User: The target is a PqqD family protein from Tistrella.

Target sequence: MPITPETTVTRNDDLMIAEIDGEVVLMHVDKGNYYGLDQIGSDIWERMAGPVSVADLHAALVADYEGDAEEIRADLMELLERMAEHDLVRVAA

Starting nanobody: EVQLLESGGGEVQPGGSLRLSCAASGFSSSRIILSWYRQAPGKQREWVSTIIGDVYKFYAESVKGRFTISRDNAKNTLYLQMSSLRAEDTAVYYCAKAKLKSGALYIIPPDYWGQGTLVTVKP

Backbone model:
Amino acid sequence: MPITPETTVTRNDDLMIAEIDGEVVLMHVDKGNYYGLDQIGSDIWERMAGPVSVADLHAALVADYEGDAEEIRADLMELLERMAEHDLVRVAA
Amino acid sequence: EVQLLESGGGEVQPGGSLRLSCAASGFSSSRIILSWYRQAPGKQREWVSTIIGDVYKFYAESVKGRFTISRDNAKNTLYLQMSSLRAEDTAVYYCAKAKLKSGALYIIPPDYWGQGTLVTVKP
């Protein structure tokens, strides 16, 4: 499912969540696999505590991080697509 | 070399209790995920319980309220306290270990498995 700047992302509510040394670990309730996020991925996860648009996430990251805005957008889009692929987030237009 | 060794299995009456242990060398990091799985005859292995670090404990719905996971870092031992045992809890129980990795998003499969300990709950 394509993600656009207008897409709203929401955490999957059926995850078990842990934090080790500031890094988020996620687990599906009825599956055997765990997913880890590094410091930046964990920060993005925390910014999705409620529903948020991709455009708003991008703007917030550009404001808080040093780097090229287009590179930040591309990295964010790639991460969100992978999270959706693994059912860690839900997307809506 | 890391080795996981389960013990504490046996036969028990319905409603009974057992404590499983999983001893290992090399539990040197707090960045370790420890789990119990079980496999009944003719069935696929199923997840039972997980402890992450020292604090985050999770349980399959079928065992919640009856089983308690814990670890003793000084002894490098993982425990599963089982209570109110039922016939459907009969299985070979395995401990498993995984280490946290690095990356923006990564999958963490178990790195090491024990050989299992049999729990039989009499009908």
């Amino acid at each position: 499912m394509p993600i656009t700047p207008e897409t709203t992302v929401t955490r999957n509510d059926d995850l078990m969540i842990a934090e080790i040394d500031g890094e988020v670990v996620l687990m599906h309730v009825d599956k055997g696999n765990y997913y880890g996020l590094d410091q930046i991925g964990s920060d993005i996860w925390e910014r999705m505590a409620g529903p948020v648009s991709v455009a708003d996430l991008h703007a917030a990251l550009v404001a808080d991080y040093e780097g090229d805005a287009e590179e930040i957008r591309a990295d964010l889009m790639e991460l969100l697509e992978r999270m959706a692929e693994h059912d860690l987030v839900r997307v809506a237009a | 070399e890391v080795q996981l060794l389960e013990s504490g299995g046996g036969e028990v009456q319905p409603g009974g209790s057992l404590r499983l242990s999983c001893a290992a060398s090399g539990f040197s990091s707090s960045r370790i995920i420890l789990s119990w799985y079980r496999q009944a005859p003719g069935k696929q292995r199923e997840w039972v319980s997980t402890i992450i670090g020292d604090v985050y404990k999770f349980y399959a719905e079928s065992v919640k309220g009856r089983f308690t996971i814990s670890r003793d870092n000084a002894k490098n031992t993982l425990y599963l306290q089982m209570s109110s045992l039922r016939a459907e809890d009969t299985a070979v129980y395995y401990c498993a270990k995984a280490k946290l990795k690095s990356g923006a998003l990564y999958i963490i499969p178990p790195d090491y498995w024990g050989q299992g300990t049999l729990v039989t709950v009499k009908p």

Model: All structures and binding outcomes here are computed predictions, not laboratory measurements.

User: Numbering sequentially along each chain, how does the nanobody fare with I52L and F58I in CDR2 and I107L in CDR3?

Model: It ranks far worse, so the start remains the reference. There, I52 rests against target A18 and I20, F58 against target M16, A18 and M27, and I107 against target Y35 and H86. The variant has no reliable pose. The new side chains are all hydrophobic, which suggests that shape matters too.

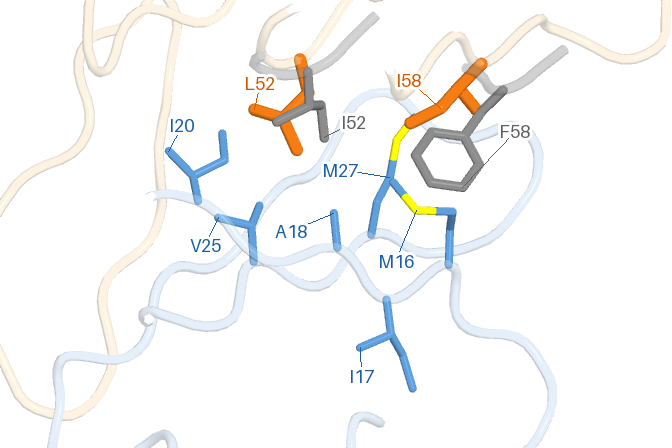
F58I and I52L near target M16, A18, I20 and M27, with old side chains gray, new ones orange and target residues blue. Throughout, dashed lines are the polar contacts of just the one model drawn; the text follows the consensus of the predictions, so the two can differ.

User: What about R31G and S35R in CDR1, with Y56R in CDR2?

Model: This step comes out far behind in the prediction and cannot be placed confidently. In the reference, R31 forms salt bridges with target D21 and E23, S35 hydrogen-bonds to target Y34, and Y56 covers target A18 and E19. Glycine removes a complementary charge and the arginines may fit poorly, but their effects cannot be separated.

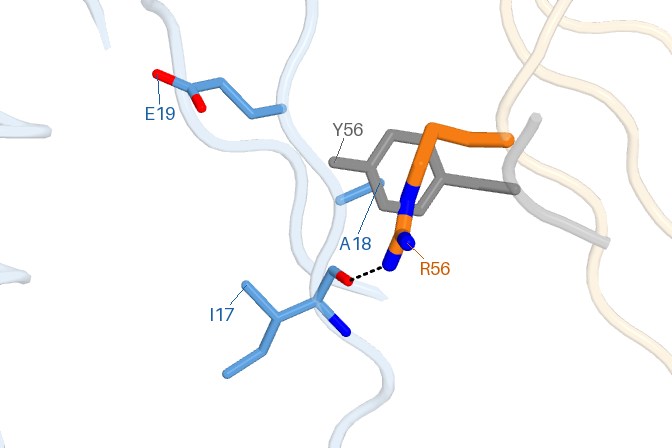
Y56R beside target I17, A18 and E19.

User: And L100D alone, in CDR3?

Model: It is expected to reduce affinity greatly. L100 lies against target I20 and V25, and with aspartate no convincing pose emerges. Burying a charge against that hydrophobic patch is probably costly.

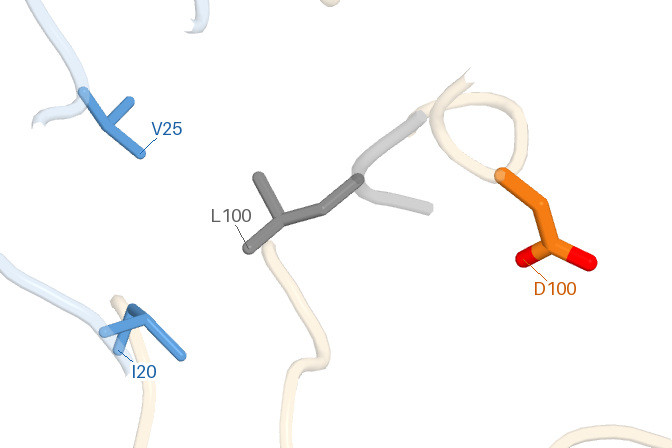
L100D laid onto the reference pose, near target I20 and V25.

User: What does A104P in CDR3 do?

Model: It ranks better and becomes the reference. The backbone of A104 hydrogen-bonds to target D38, whereas proline only grazes target G36, L37, D38, G41 and L79. These contacts hardly explain the gain. Proline restricts the backbone, so it may hold the loop in a suitable shape.

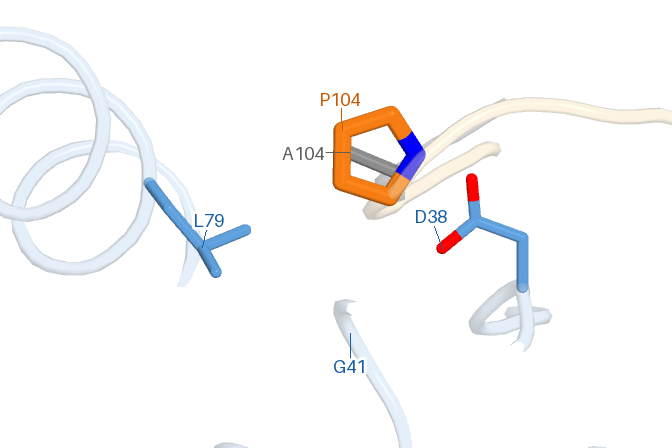
A104P near target D38, G41 and L79.

User: How about F58M, P104Y and I108T?

Model: Together they rank far worse, leaving the pose uncertain. They remove binder F58's ring from beside target M16, put a bulky tyrosine where proline skims target D38, and make CDR3's I108, which lies on target Y34 and Y35, smaller and more polar. Any of these could be responsible.

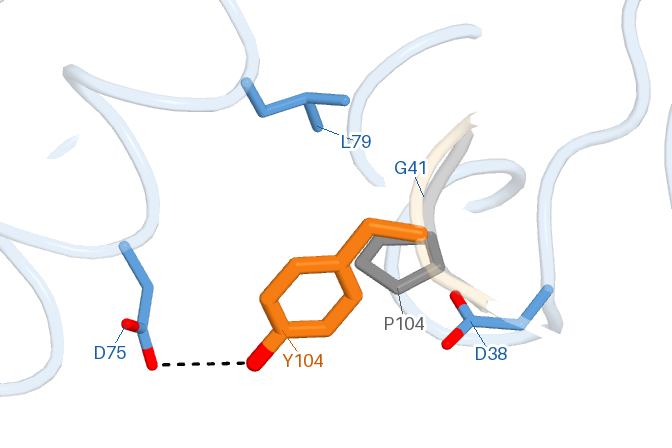
P104Y with target D38, G41, D75 and L79.

User: What happens with S102T, Y106A and P110I, all in CDR3?

Model: The variant comes out ahead in the prediction, and all three swaps join the reference. Where S102 has no stable contact, T102 hydrogen-bonds to target E23 and nestles against it and G36, L37 and D38. A106 gives up tyrosine's packing on target G36 and L37 but keeps the backbone bond to G36. Neither residue at binder position 110 makes lasting contact. Threonine's contacts plausibly help, though this step does not isolate them.

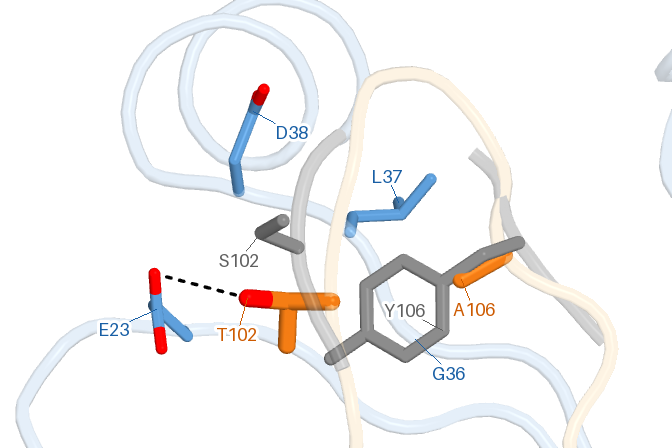
Y106A and S102T by target E23, G36, L37 and D38.

User: And D54V in CDR2, with L100I and I107P?

Model: They rank about level, so the reference stands. Binder position 54 has no steady partner either way. I100 keeps target V25 but loses I20, while P107 trades packing on target Y35 and H86 for a light touch on Y34 and Y35.

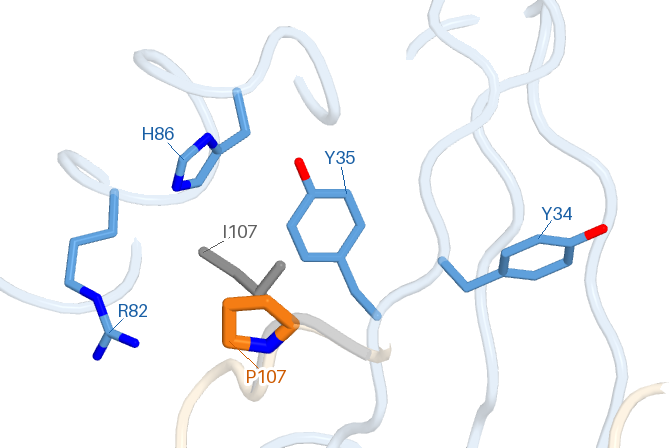
I107P near target Y34, Y35, R82 and H86.

User: What if L100I and I107P come with G103A instead?

Model: That combination is expected to enhance affinity and becomes the reference. I100 again holds target V25, P107 sits on target Y35, and A103 preserves glycine's backbone bond to target D38. Binder P104 also settles against D38. Alanine and proline may stiffen the loop, but no swap clearly earns the credit alone.

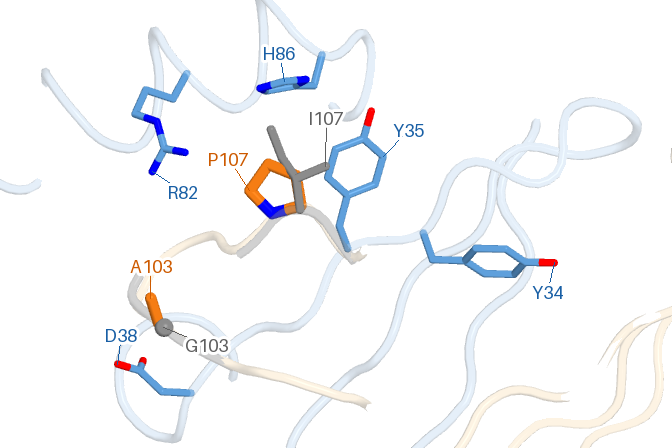
I107P and G103A with target Y35, D38 and H86.

User: How do Y59K in CDR2 and K101G and A106V in CDR3 fare?

Model: They rank far worse. Binder position 59 still brushes target M16, and G101 loses lysine's faint contact with target G36. V106 loses the backbone bond to G36, which passes to binder L105. That shift suggests CDR3 pairs differently with the target strand.

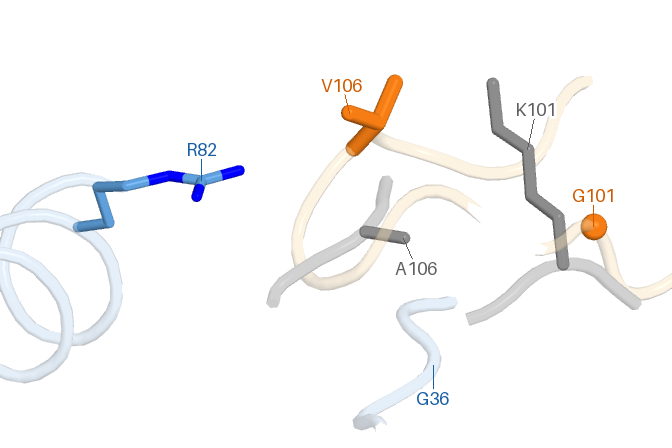
A106V and K101G near target G36 and R82.

User: What about F58I by itself?

Model: It comes out behind in the prediction. Isoleucine keeps contact with target M16 and adds M27, but binder T102 loses its hydrogen bond to target E23. The flat phenyl ring may seat the nanobody better than a branched side chain does.

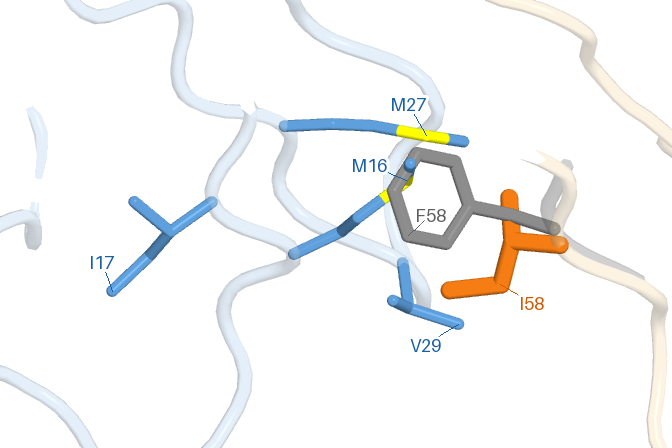
F58I among target M16, I17, M27 and V29.

User: And I108N?

Model: This swap is expected to reduce affinity sharply. Asparagine retains the backbone pairing with target Y34 and adds a hydrogen bond to that backbone, but no longer packs against target Y35. Binder T50 also lets go of Y34, and T102 loses its bond to target E23. A polar bond seems a poor substitute for hydrophobic bulk here.

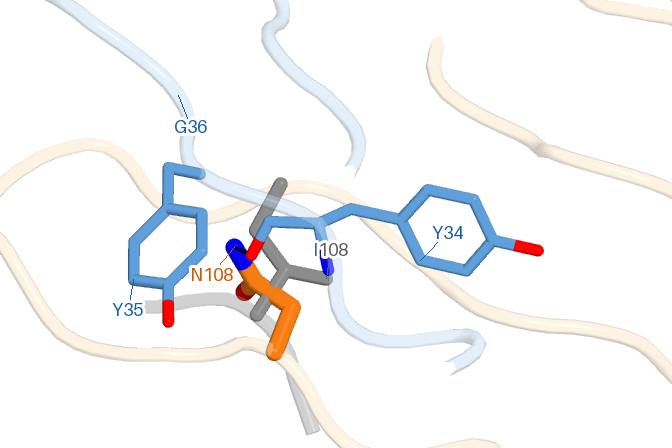
I108N beside target Y34, Y35 and G36.

User: What comes of S30F in CDR1, with A103Y and P107M?

Model: The step ranks far worse. F30, like serine, only skims target I20, and M107 reaches target H86 as well as Y35. However, Y103 loses the backbone bond to target D38, and binder P104 no longer packs there. The loop may not accommodate so large a residue at 103, though the other swaps could contribute.

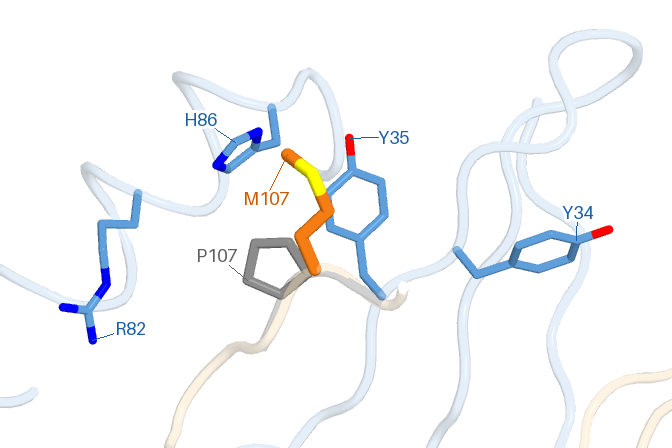
P107M with target Y34, Y35, R82 and H86.

User: How about S30L, Y56R and I108M?

Model: These come out behind in the prediction. L30 still only grazes target I20. R56 keeps target A18 but loses tyrosine's packing on E19 and I20 and its bond to the E19 backbone. M108 spreads onto target V25 and G36, while binder I100 loses V25. Methionine's wider reach may not offset those losses.

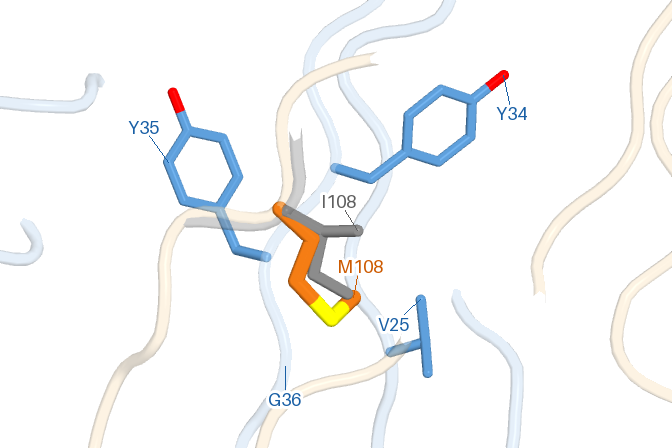
I108M near target V25, Y34, Y35 and G36.

User: What does I33F in CDR1 do?

Model: It ranks worse. Both side chains lie against target Y34. With phenylalanine, binder S35 and W47 gain hydrogen bonds to Y34, but T50 loses target M27 and T102 its bond to target E23. The larger ring may nudge the surrounding interface out of place.

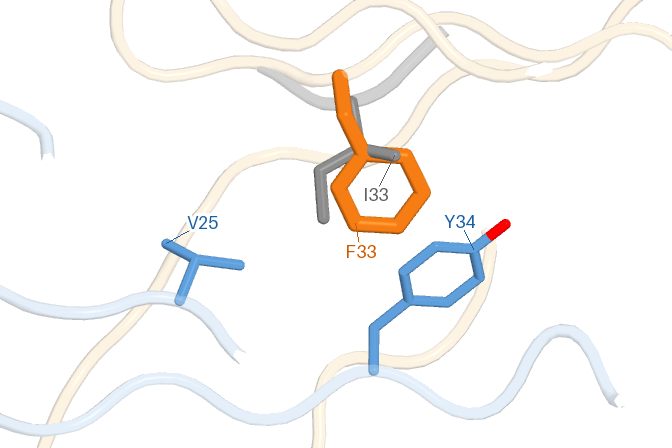
I33F beside target V25 and Y34.

User: And F58Y, I108L and I110M?

Model: They are expected to reduce affinity. Y58 adds a hydrogen bond to the backbone of target I17, and M110 pairs its backbone with target G32. Yet L108 loses target Y35, and binder R31 loses its salt bridge to target D21. These losses may outweigh the new bonds.

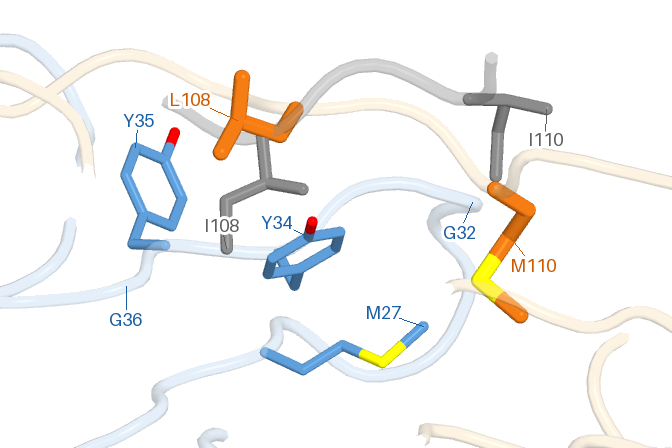
I108L and I110M with target G32, Y34 and Y35.

User: What about I52L, F58W and P104S?

Model: The variant ranks worse. W58 extends from target M16 across I17, A18 and M27, but L52 loses A18 and binder T50 loses M27. S104 replaces proline's packing on target D38 with a backbone hydrogen bond. Crowding in CDR2 or a looser CDR3 could account for the result.

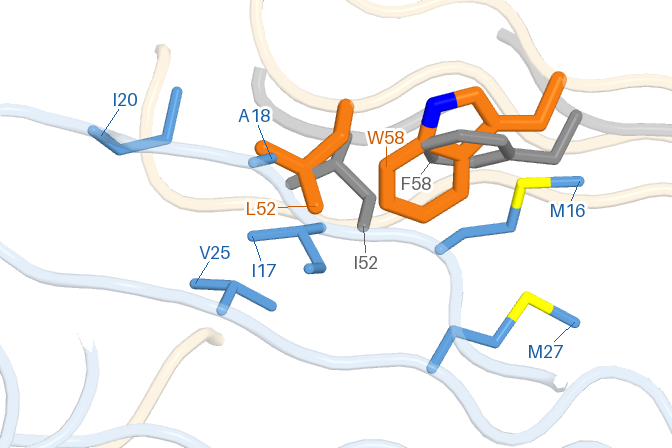
F58W and I52L near target M16, A18, I20 and M27.

User: How do K57T in CDR2 and K99D and A103G in CDR3 compare?

Model: They come out about even in the prediction and are not kept. Binder positions 57 and 99 make no lasting contact before or after. G103 bonds to the backbone of target G36 as well as D38, while binder P104 loses its packing on D38. Either small residue appears acceptable at 103.

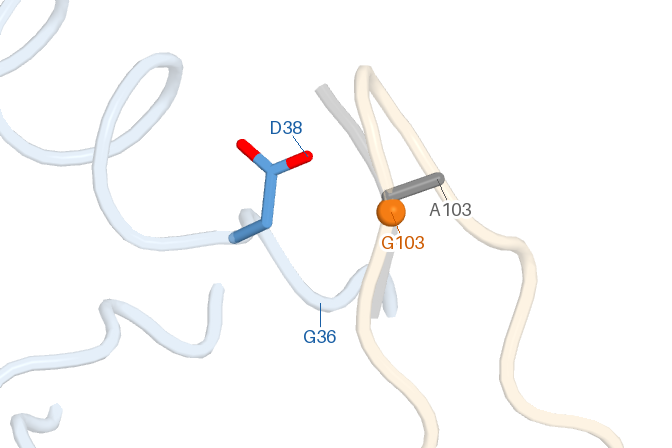
A103G beside target G36 and D38.

User: And Y56F?

Model: It ranks about the same, so the reference keeps tyrosine. Phenylalanine still covers target A18 and E19, without the I20 contact or the hydrogen bond to the E19 backbone. The ring therefore seems to matter more than its hydroxyl.

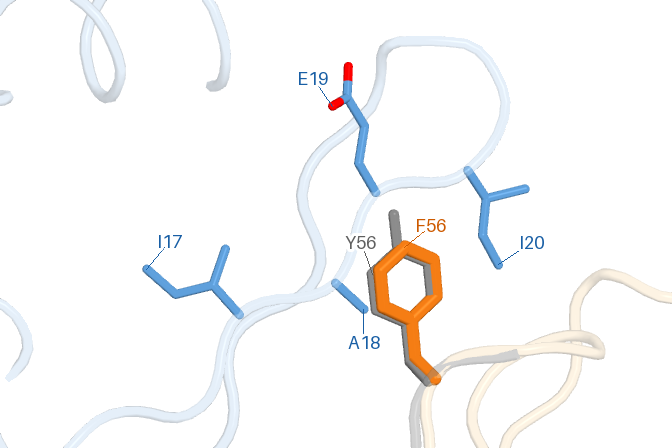
Y56F with target I17, A18, E19 and I20.

User: Which design is best overall?

Model: The current reference, which carries L100I, S102T, G103A, A104P, Y106A, I107P and P110I. It ranks far better than the start, with a confidently predicted interface.

Its sequence: EVQLLESGGGEVQPGGSLRLSCAASGFSSSRIILSWYRQAPGKQREWVSTIIGDVYKFYAESVKGRFTISRDNAKNTLYLQMSSLRAEDTAVYYCAKAKIKTAPLAPIPIDYWGQGTLVTVKP

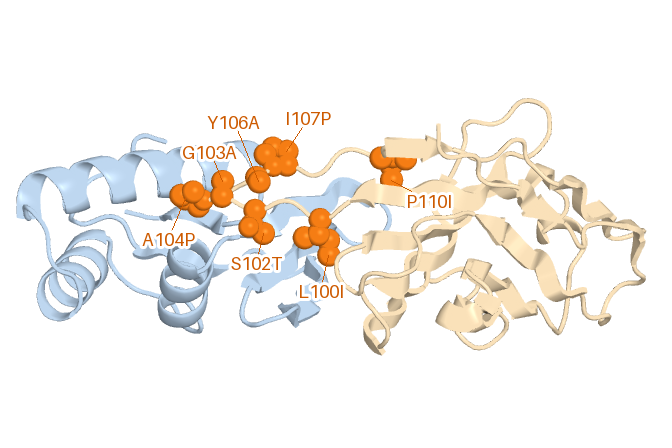
The whole final complex, with the target pale blue, the binder pale orange and side chains that differ from the start as orange spheres.

User: What does this target want from a binder?

Model: The predictions favor a CDR3 lying along the target's backbone, with binder 103, 106 and 108 hydrogen-bonded to target D38, G36 and Y34 respectively. They favor a small residue at 103, proline at 104 and isoleucine at 108, against target Y34 and Y35. Binder T102, A106 and P107 do well, though only tested in combinations. Binder L105, never varied, fills a patch formed by target Y35, L37, R82, M83 and L88.

Elsewhere on the binder, they favor leucine or isoleucine at 100 against target V25, isoleucine at 33 against target Y34, an aromatic ring at 56 over target A18 and E19, and phenylalanine at 58 on target M16. Binder W47, T50 and I52 add packing, and R31 pairs with the target's acidic D21 and E23.

They disfavor aspartate at 100, asparagine at 108, isoleucine at 58, extra bulk at 33, and combinations that disturb CDR3's backbone pairing. Added contacts alone do not promise better predicted binding, especially when existing ones are lost.